Nanobody replacements against a bacterial SRPBCC family protein

The surface covered by the binder was a largely hydrophobic patch, built from a helix near the target's C-terminus and from neighbouring strands and loops, with a few acidic residues at its edge. The target was an SRPBCC family protein from Bacteria, and the binder was a nanobody. Structures and outcomes alike were computed, not measured, so whether any of these designs really binds is unknown.

Target sequence: MAKLTVSRTLDAQTDALWKLVRDFGDVRWIPGAEHAKLEGSGPGMVRILGGPDGSVRECLESIDEANQSIVYTITEGLPFPVTGYRATMRVSDAGGKGHLDWSCTFEPAGVPEEEAAKGIETMYGIMLGWIEDCLKG

Starting nanobody: QVQLVESGGGLVQAGGTLKLSCAASGSIGTILIMAWYRQAPGKQRELVASIDLDGDTDYADSVKGRFTISKDNAENTLYLRMNSLKPEDTAVYYCKAVIMRYLRIRDYWGQGTQVTVSS

Residues were numbered sequentially along each chain, not by an antibody scheme. On the target, the helix offered Met123, Ile126, Met127 and Trp130. The strands added Leu49, Val56 and Glu58, and the loops added Ile30, Pro31, Gly32, Glu34, Gly50 and Asp53. In the starting model, the binder's CDR3 did most of the work: Met100 lay against the helix, Leu103 reached hydrophobic residues of helix, strand and loop, and Arg106 formed a salt bridge with target Asp53. CDR1 helped through Ser27 and Thr30. Each trial below was made on the template, meaning the best design so far.

Trial 1. For binding to the target, Thr30Phe together with Leu103Asn was predicted to be strongly detrimental, and the template stayed as it was. In CDR1, Thr30 had packed against target Ile126 and hydrogen-bonded to Trp130. In CDR3, Leu103 had sat among Val56, Pro79, Met123 and Met127. The variant could not be placed with confidence, so its new contacts are unknown. Polar Asn was probably a poor match for the hydrophobic surroundings of Leu103, but the trial did not separate the two replacements.

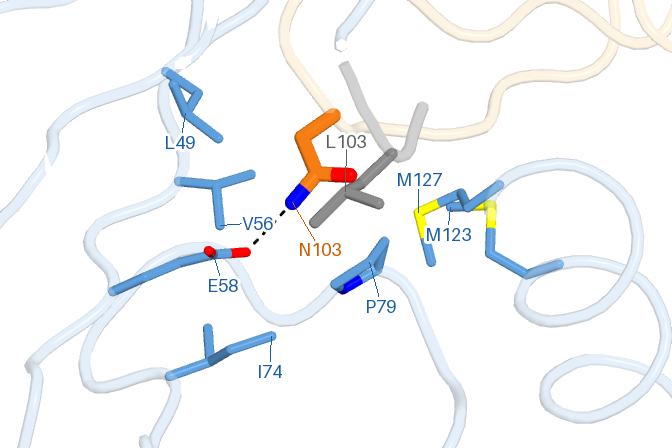
Close-up of Leu103Asn, with the old side chain in gray, the new one in orange and target residues including Leu49, Val56, Pro79, Met123 and Met127 in blue. Throughout, dashed lines are the polar contacts of just the one model drawn; the discussion ignores those that don't recur across predictions.

Trial 2. Variant Arg101Lys, scored against the target: a large predicted loss in affinity. The template was kept. Arg101, in CDR3, had only loose contact with target Pro31, Gly32, Glu34 and Trp130. Lys kept the positive charge, yet the model gave no dependable placement for the variant. The contacts seen before the change do not explain so large a drop.

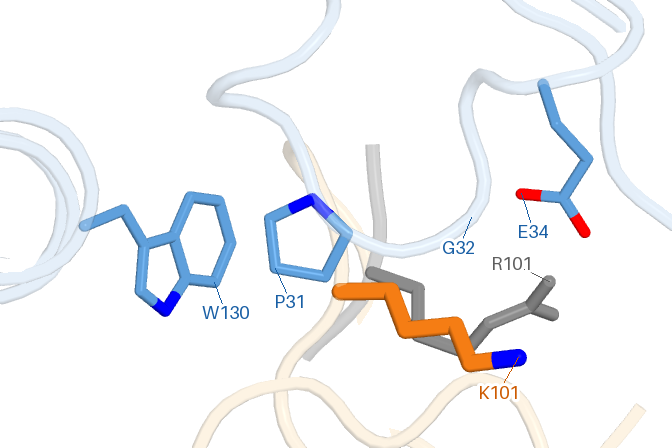
Close-up of Arg101Lys near target Pro31, Gly32, Glu34 and Trp130.

Trial 3. Relative to the template, Ser27Asn together with Leu32Trp probably binds much worse, by prediction, and neither was carried forward. Both positions are in CDR1. Ser27 had hydrogen-bonded to target Glu34, while Leu32 had only brushed Ile126. No reliable arrangement was modelled for the pair. Trp is much larger than Leu and may have been hard to fit beside the helix, though Ser27Asn could equally have contributed.

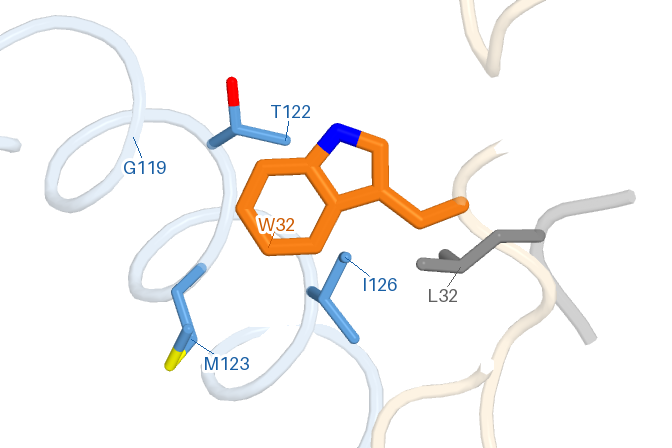
Close-up of Leu32Trp near target Gly119, Thr122, Met123 and Ile126.

Trial 4. For binding to the target, Gly29Leu was predicted to be strongly detrimental, so the template did not change. Gly29, in CDR1, had lain near target Pro31 and Trp130 without firm contact. The variant's own pose was too uncertain to read. Leu puts a bulky side chain where Gly has none, and crowding is a plausible reason for the drop.

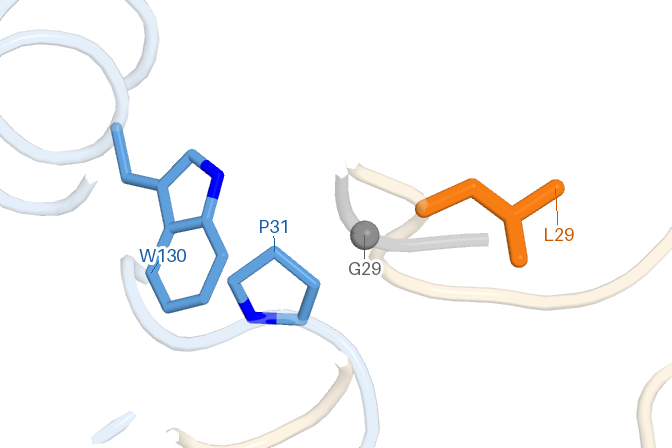
Close-up of Gly29Leu, laid onto the earlier design's pose, near target Pro31 and Trp130.

Trial 5. Variant Tyr102Ala, scored against the target: a predicted gain in affinity. It became the new template. Tyr102, in CDR3, had packed on target Gly32, Leu49 and Gly50, and its side chain had hydrogen-bonded to the backbone of Gly54. Ala gave up that hydrogen bond and the packing on Leu49 and Gly50, but kept the packing on Gly32 and the backbone-to-backbone hydrogen bond with Pro31. Nearby, Leu103 moved off Val56 and Pro79 and onto Leu49, and Arg104 packed on Gly54. The smaller side chain may have given its neighbours room to resettle.

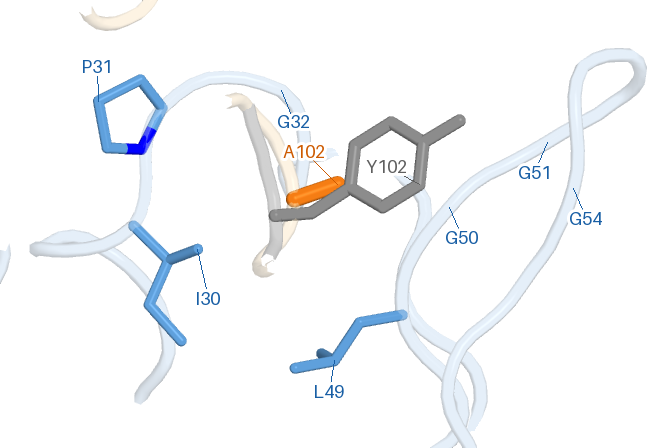
Close-up of Tyr102Ala near target Pro31, Gly32, Leu49, Gly50 and Gly54.

Trial 6. Relative to the template, Arg101Asn probably binds much worse, by prediction, and it was dropped. Arg101 was still only loosely placed near target Pro31, Gly32 and Trp130, and the Asn variant had no trustworthy pose. Asn is shorter and uncharged, but lost charge cannot be the whole story, since Lys had fared badly here too.

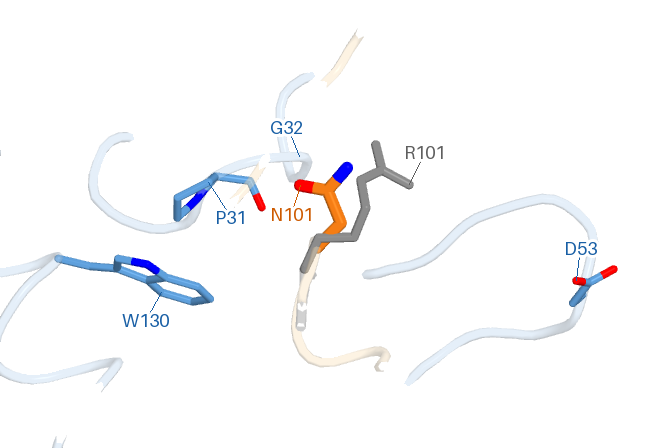
Close-up of Arg101Asn near target Pro31, Gly32, Asp53 and Trp130.

Trial 7. For binding to the target, Ile28Met was predicted to be neutral, and the template was left unchanged. Ile28, in CDR1, had touched target Pro31 only lightly, and Met did the same. Exchanging one hydrophobic side chain for another at the margin of the interface probably altered little.

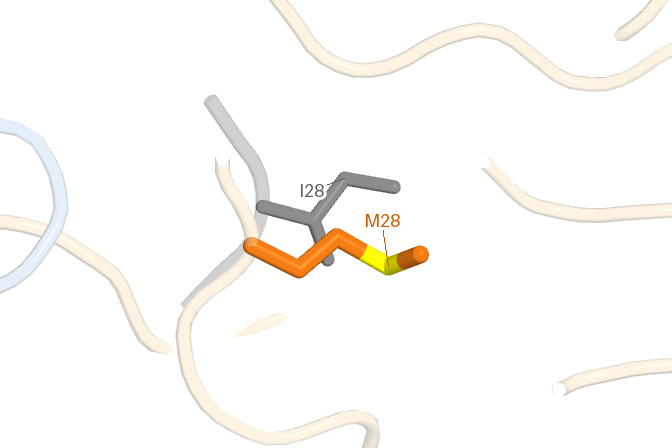
Close-up of Ile28Met, where no target residue is close enough to be drawn.

Trial 8. Variant Ser27Thr with Leu53Arg, scored against the target: a predicted gain in affinity. Both replacements entered the template. In CDR1, the Ser27 side chain had by now been hydrogen-bonding to the backbone of target Gly32; Thr27 instead packed on Pro31, where its extra methyl group probably helped. In CDR2, Leu53 had made no steady contact, and Arg53 came only loosely near Ile126. Which replacement brought the gain was not resolved.

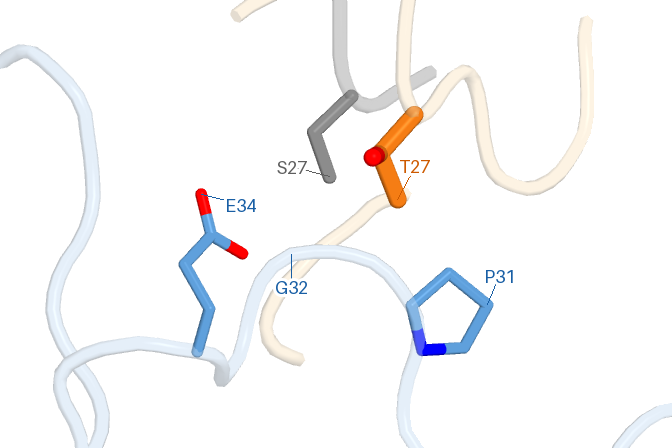
Close-up of Ser27Thr near target Pro31, Gly32 and Glu34.

Trial 9. Relative to the template, Ile33Val together with Met100Phe probably binds better, by prediction, and both were carried forward. Position 33, in CDR1, had no steady contact with the target before or after. In CDR3, Phe100 packed on the same helix residues as Met100 had: Met123, Ile126, Met127 and Trp130. Leu32 also gained packing on Met123. An aromatic ring suits such a hydrophobic surface, but the pair was not split, so Phe100 cannot be given the credit alone.

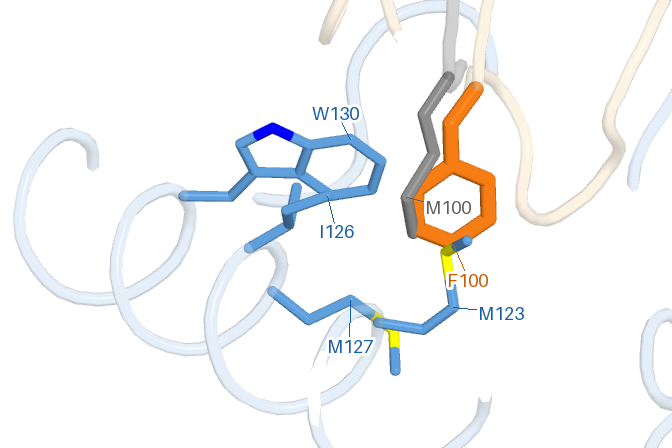
Close-up of Met100Phe near target Met123, Ile126, Met127 and Trp130.

Trial 10. For binding to the target, Phe100Tyr was predicted to be strongly detrimental, and Phe100 stayed in the template. The replacement kept the aromatic ring and added a hydroxyl group, yet no confident model of the variant emerged. The likeliest reason is that a polar group was poorly accommodated among Met123, Ile126, Met127 and Trp130.

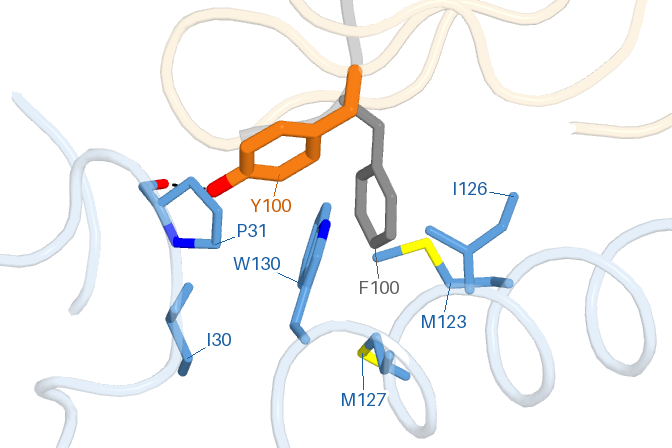
Close-up of Phe100Tyr near target Ile30, Met123, Ile126, Met127 and Trp130.

Trial 11. Variant Arg104Thr, scored against the target: a predicted gain in affinity. It became the new template. Arg104, in CDR3, had packed along target Gly54, Ser55 and Val56, whereas Thr104 packed on Gly50. Around it, Ala102 gained packing on Gly50 and a backbone-to-backbone hydrogen bond with it, and the Arg106 side chain hydrogen-bonded to the Gly50 backbone. The shorter side chain may have let this part of CDR3 settle closer to Gly50.

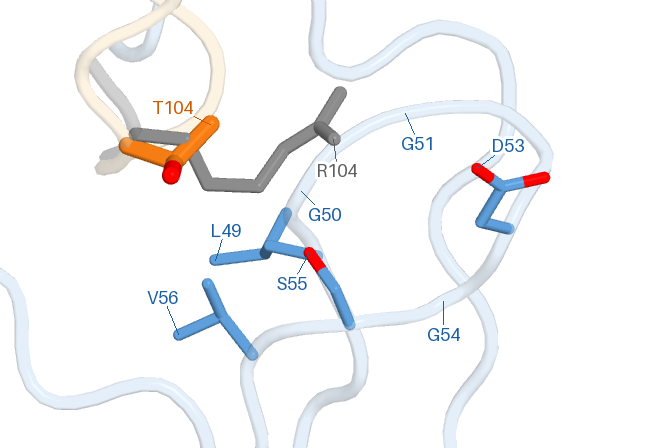
Close-up of Arg104Thr near target Gly50, Gly54, Ser55 and Val56.

Trial 12. Relative to the template, Arg101His probably binds much worse, by prediction, and it was not kept. In this template Arg101 formed a salt bridge with target Glu34. His101 lost it and only grazed Pro31 and Trp130. Thr27 also came away from Pro31, and Ala102 lost both its packing on Gly50 and its hydrogen bond there. New contacts from Leu103 to Met127 and from Arg106 to the Gly54 backbone did not make up for this. His is mostly uncharged at neutral pH, which would weaken any pairing with Glu34.

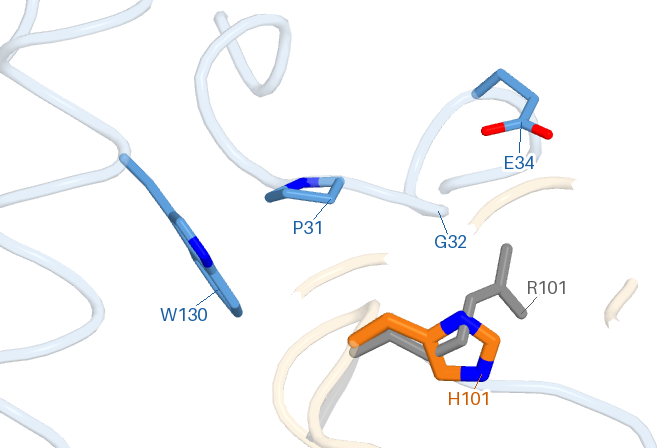
Close-up of Arg101His near target Pro31, Gly32, Glu34 and Trp130.

Trial 13. For binding to the target, Leu103Phe together with Ile105Leu was predicted to be strongly detrimental, and the template remained in place. Leu103 had packed on target Ile30 and Leu49. Phe103 spread over a wider area that included Trp29, Val56, Glu58, Met127 and Trp130. Ile105 had packed on Met123, but Leu105 only skimmed Pro79. Leu32 lost Met123, and Ala102 lost its contacts with Gly50. The larger ring may have gained its own contacts at its neighbours' expense, but the share of each replacement is unknown.

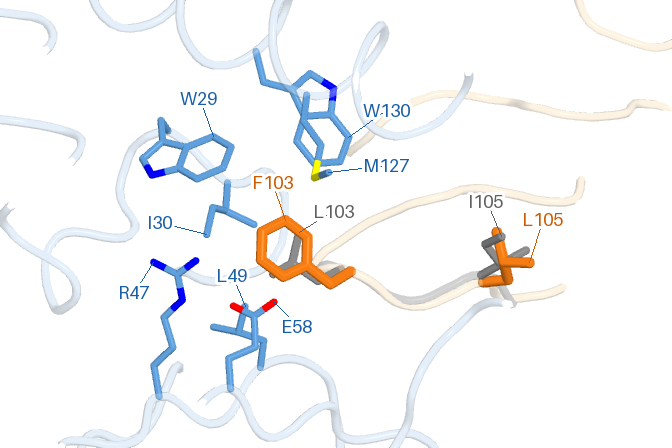
Close-up of Leu103Phe and Ile105Leu near target Trp29, Ile30, Leu49, Glu58, Met127 and Trp130.

Trial 14. Variant Arg101Phe, scored against the target: a large predicted loss in affinity. Arg101 was retained. Phe101 packed on target Pro31 and Gly32 but, being uncharged, could not keep the salt bridge with Glu34. Thr27 again lost Pro31 and Ala102 again lost Gly50, while Leu103 gained Met127 and Thr104 gained Ser55. Added hydrophobic packing evidently did not compensate in the prediction.

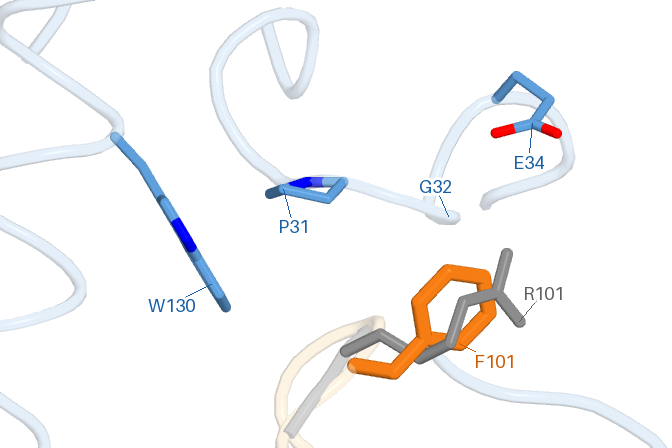
Close-up of Arg101Phe near target Pro31, Gly32, Glu34 and Trp130.

Trial 15. Relative to the template, Leu103Phe together with Arg106Lys probably binds worse, by prediction, and the pair was set aside. Phe103 left Ile30 and Leu49 for Val56, Glu58, Ile74, Pro79, Phe80 and Met127. Lys106 kept the salt bridge with target Asp53 but lost the hydrogen bonds to Ser55 and to the Gly50 backbone. Lys has less hydrogen-bonding capacity than Arg, which may account for part of the loss.

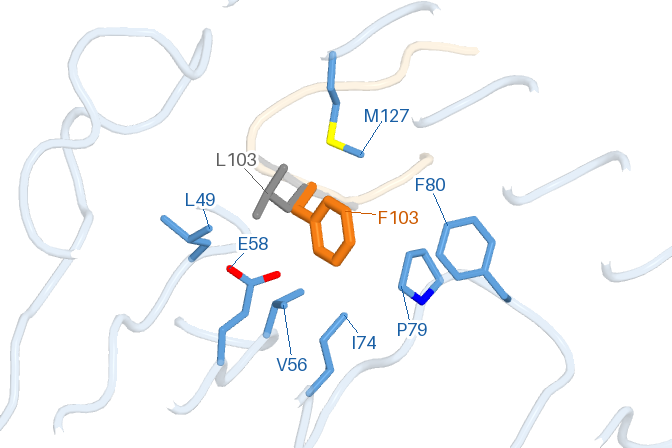
Close-up of Leu103Phe near target Leu49, Val56, Glu58, Pro79, Phe80 and Met127.

Trial 16. For binding to the target, Leu103Phe together with Thr104Leu was predicted to be detrimental, and neither replacement was adopted. Phe103 again spread across Trp29, Val56, Glu58, Met127 and Trp130. Leu104 packed on Ser55 and Val56 rather than Gly50. Leu32 lost Met123, and Ala102 lost its packing and hydrogen bond at Gly50. The bulkier pair may have pushed this stretch of CDR3 away from Gly50, though neither change was tested alone.

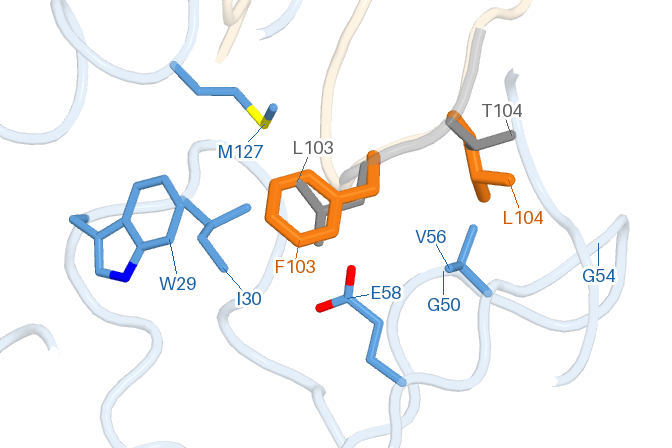
Close-up of Leu103Phe and Thr104Leu near target Trp29, Ile30, Gly50, Val56, Glu58 and Met127.

The best design overall was the template set in trial 11, carrying Ser27Thr, Ile33Val, Leu53Arg, Met100Phe, Tyr102Ala and Arg104Thr. It was predicted to bind far better than the starting nanobody, and its interface was modelled with confidence.

Final nanobody: QVQLVESGGGLVQAGGTLKLSCAASGTIGTILVMAWYRQAPGKQRELVASIDRDGDTDYADSVKGRFTISKDNAENTLYLRMNSLKPEDTAVYYCKAVIFRALTIRDYWGQGTQVTVSS

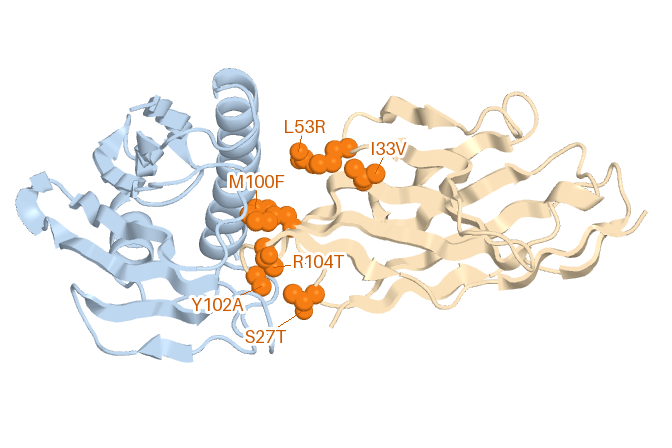
The whole final complex, with the target in pale blue, the binder in pale orange and the side chains that differ from the start shown as orange spheres.

What this target wants from a binder, as far as the predictions go, is a CDR3 that is hydrophobic against the helix, small beside Gly50 and charged at the edges. Position 100 favored a purely hydrophobic side chain against Met123, Ile126, Met127 and Trp130. Phe did well there, though it arrived with Ile33Val, and Tyr is best avoided. Position 101 favored Arg, which paired with Glu34 in the final model; Lys, Asn, His and Phe were all predicted to be much worse. Position 102 favored Ala over Tyr, and position 104 favored Thr over Arg, with Leu104 faring poorly alongside Leu103Phe. At position 103, Leu was the safest choice, since Asn and Phe appeared only in losing combinations. Arg106 looks worth keeping for Asp53, Ser55 and the Gly50 backbone, and Ile105 for Met123, but their replacements were never tested alone. In CDR1, the predictions favored keeping Gly29 and gave tentative support to Thr27, Thr30 and Leu32, while position 28 tolerated Ile or Met. The broader lesson is that a side chain gaining contacts of its own was not enough when its neighbours lost theirs.